Target, a bacterial bleomycin resistance protein: MERIGLGHAVPVLRVRDADAAARFYVDHLGFARDWEHRFAPELPLYLQVVRGDCTLHLSEHEGDGTPHAAVWIAVDDVHALHADLHARGVDATVDEDAPGGATLTVEDPDGNQLRFCRPA

Starting design, a 65-residue minibinder: GESVKEIIDKFLEEMKEKLPKEEFESVKKDLRELEKEYEKTGSEEVFEKINSLMHKVFIKVVLNQ

Folding the sequences together gives this model.
């Protein structure tokens, strides 16, 4: 007997310029630019970036997401991630005293926060 | 740039095999009604409704893959 299960959530982050945002996620956060969609050259861009099991959507569409969103992202080793991102030019600091454990917060160019922490 | 009709035609072709038939026909009907209104008025508000509807449908399709 099958149970009702929810699928994987995909956060939608509002961005002003999805090409520029994607470059940040790729170059500085080690994501891969997976696919993109635009109905016409003058219309908003929507794209997917992925790293490991983390999938995010970056949207220029009005009405998608809330400006300055925050997303919690599970990572097994926050300090290893910090070293990786530092090597990619990210100057972020691990908050060792955060409730729930060491947390690394990165802000994207549009003010969205990525909050990385080891799951309990 | 592409005309509104051309944009809608390409969208409907892209979605035709990706939606249940009844849903596709409903979307097509709604978009054609908005297209006619846009042709008569040139309204920026109507164009925004067209874009919003296409986007909602596109996202629904992408999330169900």
């Amino acid at each position: 007997m099958e149970r009702i299960g929810l699928g994987h959530a995909v956060p939608v982050l509002r961005v002003r310029d999805a090409d520029a945002a994607a470059r940040f996620y790729v170059d500085h956060l080690g994501f891969a630019r997976d696919w993109e969609h635009r109905f016409a050259p003058e219309l908003p861009l929507y794209l997917q970036v992925v790293r490991g099991d983390c999938t995010l959507h970056l949207s220029e569409h009005e009405g998608d997401g809330t400006p300055h969103a925050a997303v919690w992202i599970a990572v097994d080793d926050v300090h290893a991630l910090h070293a990786d991102l530092h090597a990619r030019g990210v100057d972020a600091t691990v908050d060792e005293d955060a409730p729930g454990g060491a947390t690394l917060t990165v802000e994207d160019p549009d003010g969205n926060q990525l909050r990385f922490c080891r799951p309990a | 740039g592409e005309s509104v009709k051309e944009i809608i035609d390409k969208f409907l072709e892209e979605m035709k095999e990706k939606l249940p038939k009844e849903e596709f026909e409903s979307v097509k009907k709604d978009l054609r009604e908005l297209e006619k209104e846009y042709e008569k008025t040139g309204s920026e508000e109507v164009f925004e409704k067209i874009n919003s509807l296409m986007h909602k449908v596109f996202i629904k399709v992408v999330l169900n893959q």

The site on the target combines strand residues, including Trp35, His37 and Tyr46, with loops carrying Phe39, Ala40, Leu43, His61 and the acidic Glu42, Glu62 and Asp64. The binder meets it with helices 1 and 3, and all swaps are in the binder. Every structure and outcome here is computed, and none is confirmed by experiment.

Binder Phe58 rests against target Trp35, His37 and Phe39, and binder Ile59 against target Tyr46. What does F58D/I59V do to the starting design?

Prediction: Predicted affinity is lower, so the start remains the running best. The variant cannot be placed reliably, but a carboxylate probably suits these aromatic neighbors poorly.

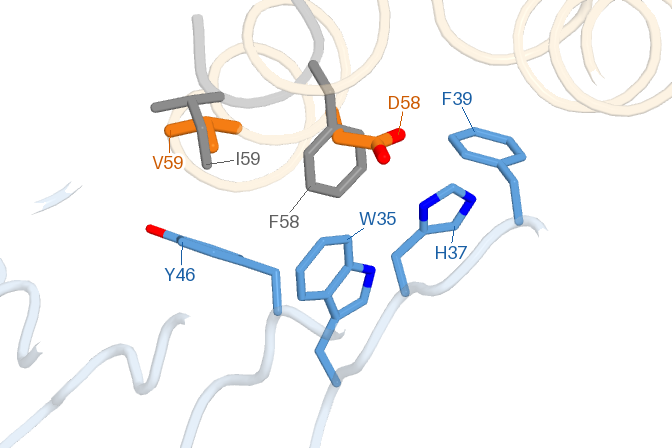
F58D/I59V, with old side chains in gray, new ones in orange, and target Trp35, His37, Phe39 and Tyr46 in blue. Throughout, dashed lines are the polar contacts of just the one model drawn; the text counts only contacts that most of the models share.

Binder Glu48 has no consistent partner, while Ile59 touches target Tyr46. How does E48K/I59V fare?

Prediction: It ranks higher and becomes the running best. Val59 keeps the Tyr46 contact, Lys48 grazes target Glu62, and binder His55 gains contact with target Phe39. Reversing a negative charge near Glu62 may help, though neither swap is tested alone.

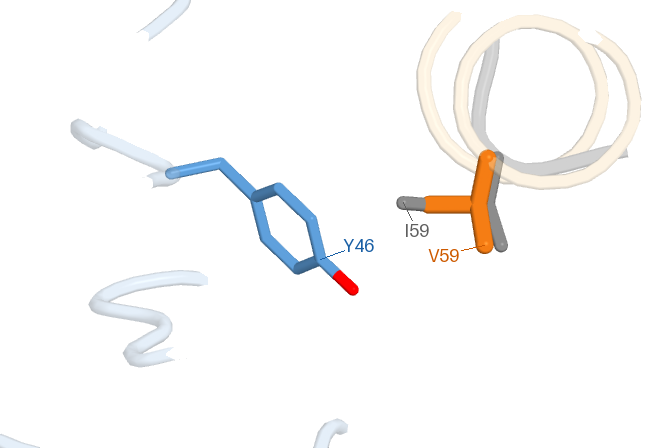
I59V beside target Tyr46.

Binder Asn51 brushes target Phe39, Leu43, Pro44 and His61, Phe58 sits in the target's aromatic cluster, and Leu63 meets target Val10. What follows from N51D/F58M/L63A?

Prediction: The combination is predicted to weaken binding greatly and is dropped. No dependable complex emerges. Added charge near nonpolar residues, a lost ring and a shortened side chain could each contribute.

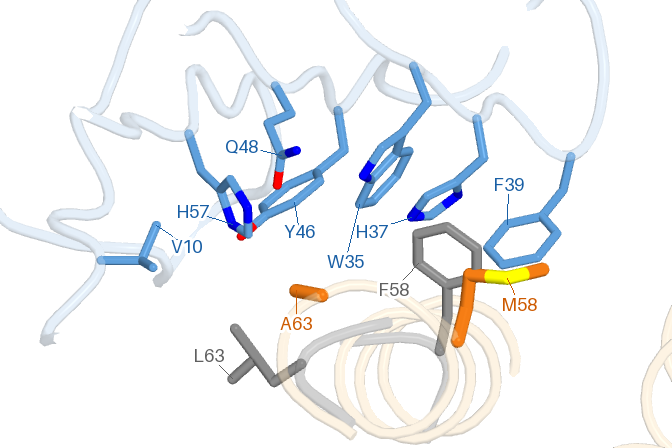
F58M/L63A with target residues including Val10, Trp35, His37 and Phe39.

Binder Glu14 hydrogen-bonds to target His37, which Phe58 also touches along with Trp35 and Phe39. Where does E14Q/F58Y rank?

Prediction: It ranks lower than the running best. Gln14 only skims His37, Tyr58 lacks the Trp35 contact, and binder His55 loses target Phe39. The lost hydrogen bond may matter, or the added hydroxyl may shift the ring.

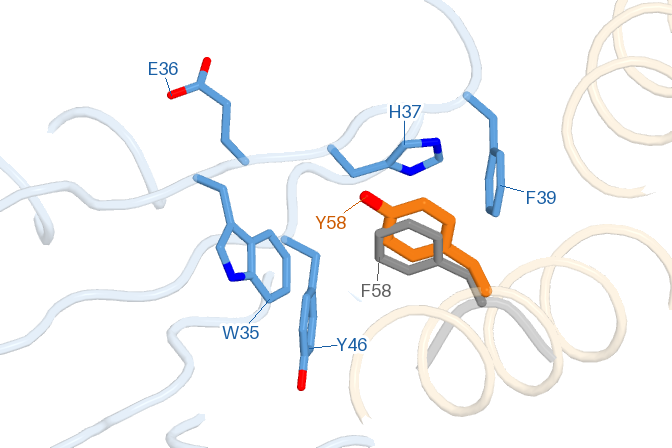
F58Y near target Trp35, His37, Phe39 and Tyr46.

Binder Phe11 leans on target Phe39. Binder His55 contacts target Phe39, Tyr46 and His61 and hydrogen-bonds to His61 and Asp64. What is expected of F11V/H55F?

Prediction: The pair is expected to hurt badly, and its position on the target is uncertain. Phenylalanine cannot make histidine's side-chain hydrogen bonds, a likely cost, although the smaller Val11 may share the blame.

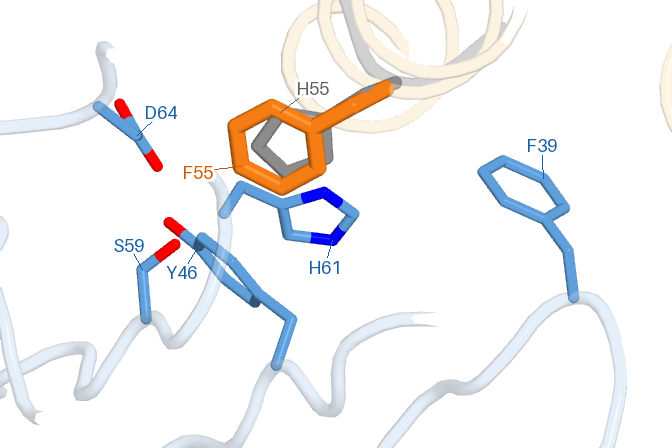
H55F among target Phe39, Tyr46, His61 and Asp64.

Binder Met54 lies against target Phe39, Phe58 against the aromatic cluster, and Leu63 against target Val10. How does M54V/F58L/L63Q compare?

Prediction: Predicted affinity is far lower, leaving the running best unchanged. There is no trustworthy structure to inspect, but smaller side chains at 54 and 58 and a polar one at 63 plausibly cover less nonpolar surface.

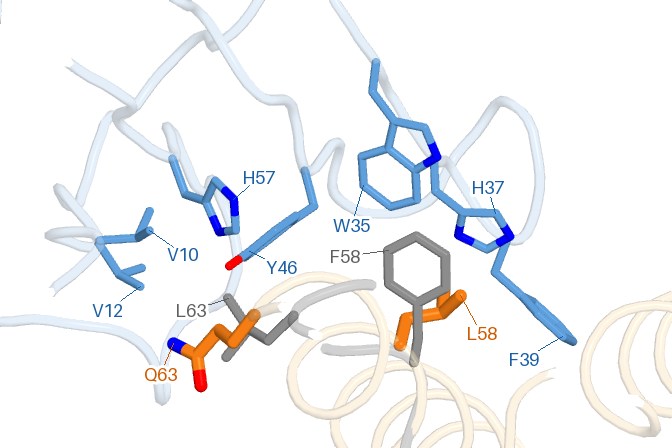
F58L/L63Q facing target Val10, Trp35, His37 and Phe39.

Binder Ile7, Val59 and Val62 touch target Ala40, Tyr46 and Trp35, respectively. What happens with I7M/V59L/V62R?

Prediction: The variant is computed to be unfavorable. Met7 moves to target Leu43, while Leu59 and Arg62 retain their partners. Binder His55 and Leu63 lose target Phe39 and Val10, respectively, suggesting that the new side chains disturb how helix 3 sits.

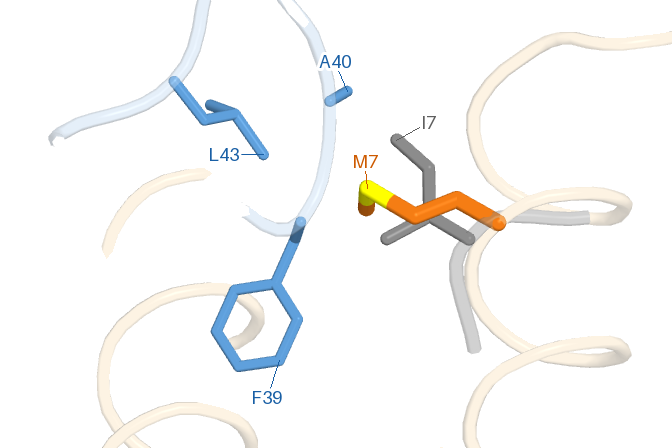
I7M near target Phe39, Ala40 and Leu43.

Binder Asn51 makes only glancing contact with target Phe39, Leu43, Pro44 and His61, and Leu63 rests on target Val10. Does N51V/L63M help or hurt?

Prediction: It is expected to help, and both swaps carry forward. Val51 settles against Leu43, and Met63 keeps Val10. A nonpolar side chain probably suits this loop surface better than an amide, though the credit cannot be divided.

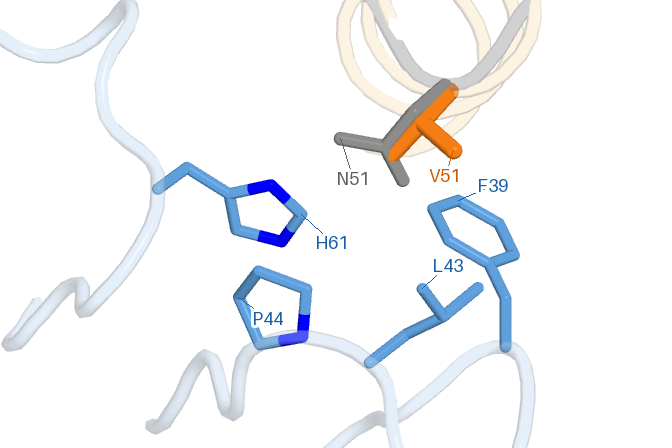
N51V with target Phe39, Leu43, Pro44 and His61.

Binder Phe58 spans target Trp35, His37 and Phe39, and Val59 meets target Tyr46. What is the effect of F58Q/V59Y?

Prediction: This variant ranks far lower. Gln58 reaches His37 and Phe39 but not Trp35, while Tyr59 stays on Tyr46. A ring at 59 apparently cannot substitute for one at 58.

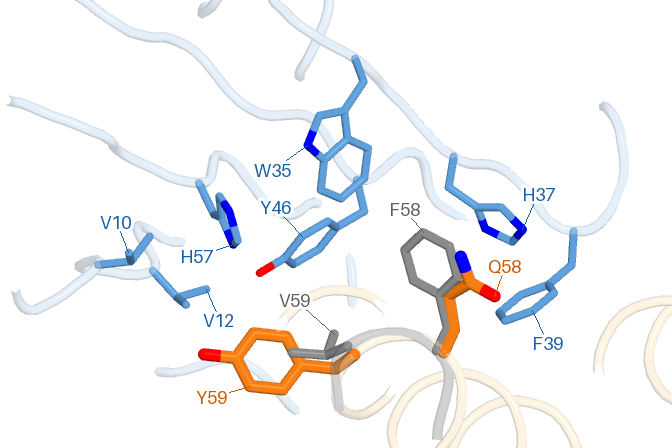
F58Q/V59Y against target Trp35, His37, Phe39 and Tyr46.

Binder Gly1 at the chain's start, Lys16 in helix 1 and Lys60 in helix 3 have no lasting target contacts. What comes of G1S/K16R/K60G?

Prediction: Together they are predicted to strengthen binding, giving a new running best. Ser1 just reaches target Glu42, and Arg16 and Gly60 find no regular partner. The contacts do not explain the gain.

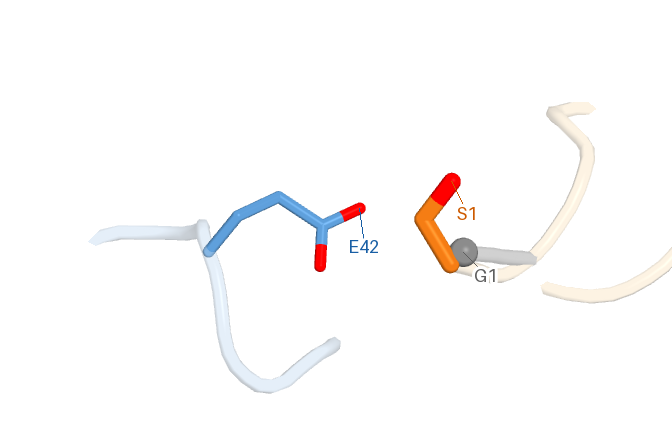
G1S beside target Glu42.

Binder Phe11 and Phe58 share target Phe39, and Phe58 also meets Trp35 and His37. How does F11I/F58M turn out?

Prediction: It is computed to be strongly unfavorable. The old partners all remain, and Met58 even adds target Tyr46, so contacts alone do not account for the loss. A flat, rigid ring at 58 may fit better than a flexible chain, though Ile11 could also contribute.

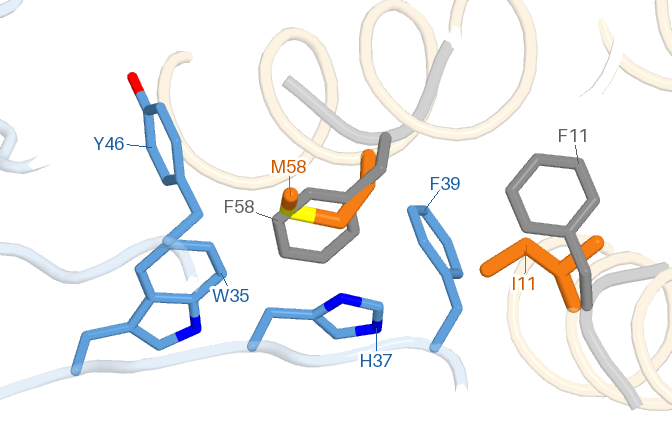
F11I/F58M with target Trp35, His37, Phe39 and Tyr46.

Binder Phe11 contacts target Phe39, Glu14 now only grazes target His37, and Val51 lies on target Leu43. What does F11M/E14D/V51L do?

Prediction: Predicted affinity is higher, and all three swaps join the running best. Met11 keeps Phe39, and Leu51 engages target Phe39, Pro44 and His61. Asp14 has no steady partner, and binder His55 loses Phe39. Leucine's longer reach may outweigh these losses, but its effect is not isolated.

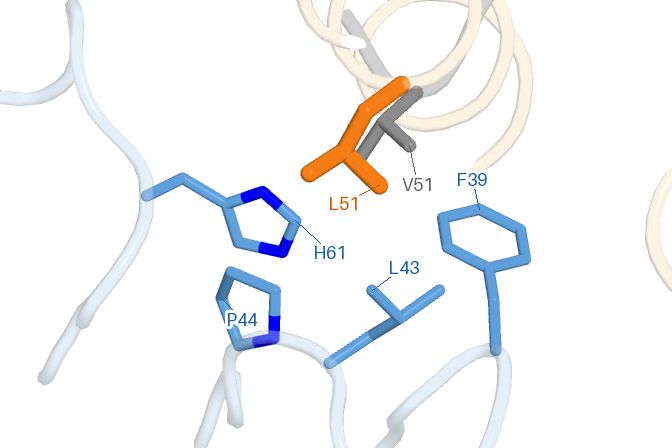
V51L among target Phe39, Leu43, Pro44 and His61.

Binder Glu2, in the opening loop, skims target Phe39, Ala40 and Glu42, while Leu51 nestles against target Phe39, Pro44 and His61. What about E2L/L51D?

Prediction: The pair is predicted to weaken binding sharply. Leu2 merely brushes Glu42, and Asp51 makes only faint contact with the target's loops. Trading nonpolar packing for a charge at 51 is a likely cause, consistent with the earlier Asp51 variant.

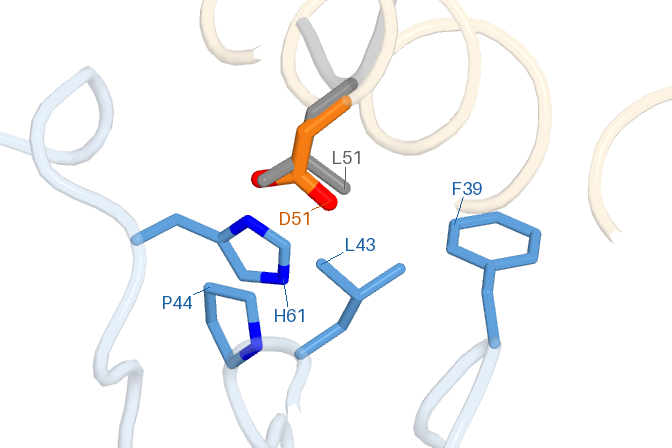
L51D near target Phe39, Leu43, Pro44 and His61.

Binder Ser1 and Glu2 lightly touch target Glu42, with Glu2 also grazing Phe39 and Ala40. Binder Met63 rests on target Val10 and His57. Where does S1D/E2L/M63L land?

Prediction: It ranks lower. Asp1 brings a negative charge close to Glu42, Leu2 skims Ala40 and Glu42, and Leu63 only brushes His57. Binder His55 also loses its hydrogen bond to target His61. Repulsion and looser packing may both count.

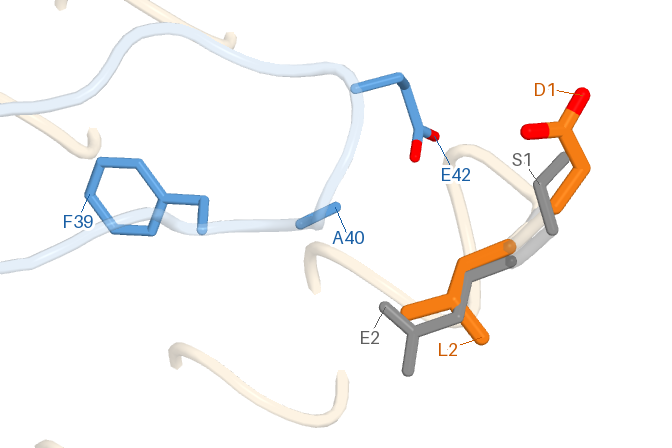
S1D/E2L beside target Phe39, Ala40 and Glu42.

Binder Glu2 sits at the fringe of target Phe39, Ala40 and Glu42, and Met54 presses on Phe39. How does E2Y/M54E fare?

Prediction: The variant is expected to hurt considerably. Tyr2 meets Ala40 and makes a backbone hydrogen bond to Glu42, while Glu54 keeps Phe39 and hydrogen-bonds to target His37. Other contacts appear too, but binder Ile7 loses Ala40, and Leu51 trades target Phe39 and His61 for Leu43. The new hydrogen bonds may not repay the rearrangement and the cost of stripping water from a carboxylate.

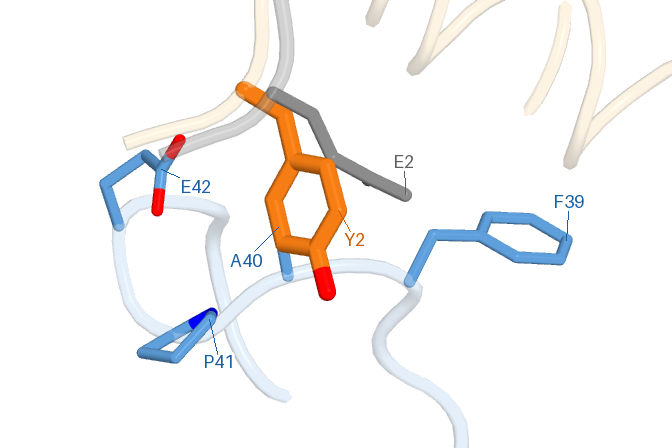
E2Y along target Phe39, Ala40, Pro41 and Glu42.

Binder Lys48 now forms a salt bridge with target Glu62, Leu51 contacts target Phe39, Pro44 and His61, and Phe58 occupies the aromatic cluster. What results from K48W/L51T/F58Y?

Prediction: Predicted affinity is lower, and the swaps are not kept. Trp48 only grazes Glu62, Thr51 shifts to target Leu43, and Tyr58 again misses target Trp35. Any of these changes could be responsible.

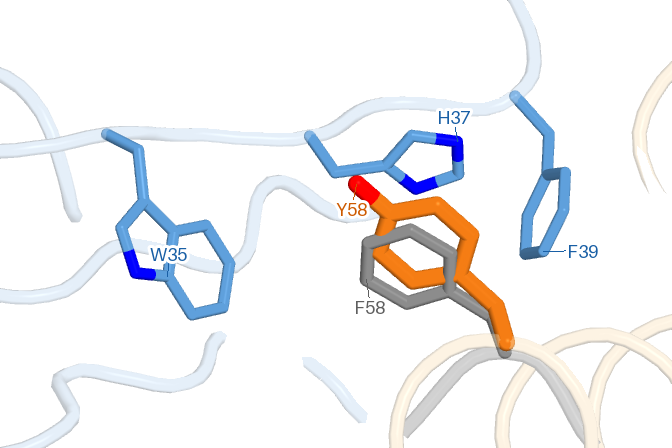
F58Y with target Trp35, His37 and Phe39.

The overall best carries G1S/F11M/E14D/K16R/E48K/N51L/I59V/K60G/L63M. It ranks far higher than the start, and its interface is predicted with confidence.

Final design: SESVKEIIDKMLEDMREKLPKEEFESVKKDLRELEKEYEKTGSEEVFKKILSLMHKVFVGVVMNQ

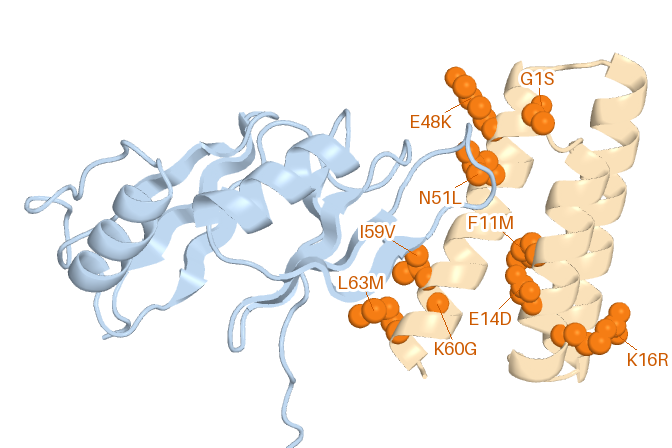
The final complex, with the target in pale blue, the binder in pale orange and side chains that differ from the start as orange spheres.

The predictions favor a mostly nonpolar face on helix 3, with Phe58 against target Trp35, His37 and Phe39. Every variant replacing this phenylalanine ranks lower, even with tyrosine, although each includes other swaps. Binder Met11, Leu51 and Met54 add hydrophobic cover around target Phe39. Further out, binder Ile7 and Phe47 meet target Leu43, compact valines at 59 and 62 meet target Tyr46 and Trp35, and the long Met63 reaches target Val10 and His57.

They also favor polar side chains matched to the target's loops: histidine at 55 to hydrogen-bond with target His61 and Asp64, and lysine at 48 opposite target Glu62. With the caution that the swaps come in groups, they argue against acidic side chains at binder positions 51, 54 and 58, added negative charge beside target Glu42, and new contacts gained at the expense of the packing around target Phe39.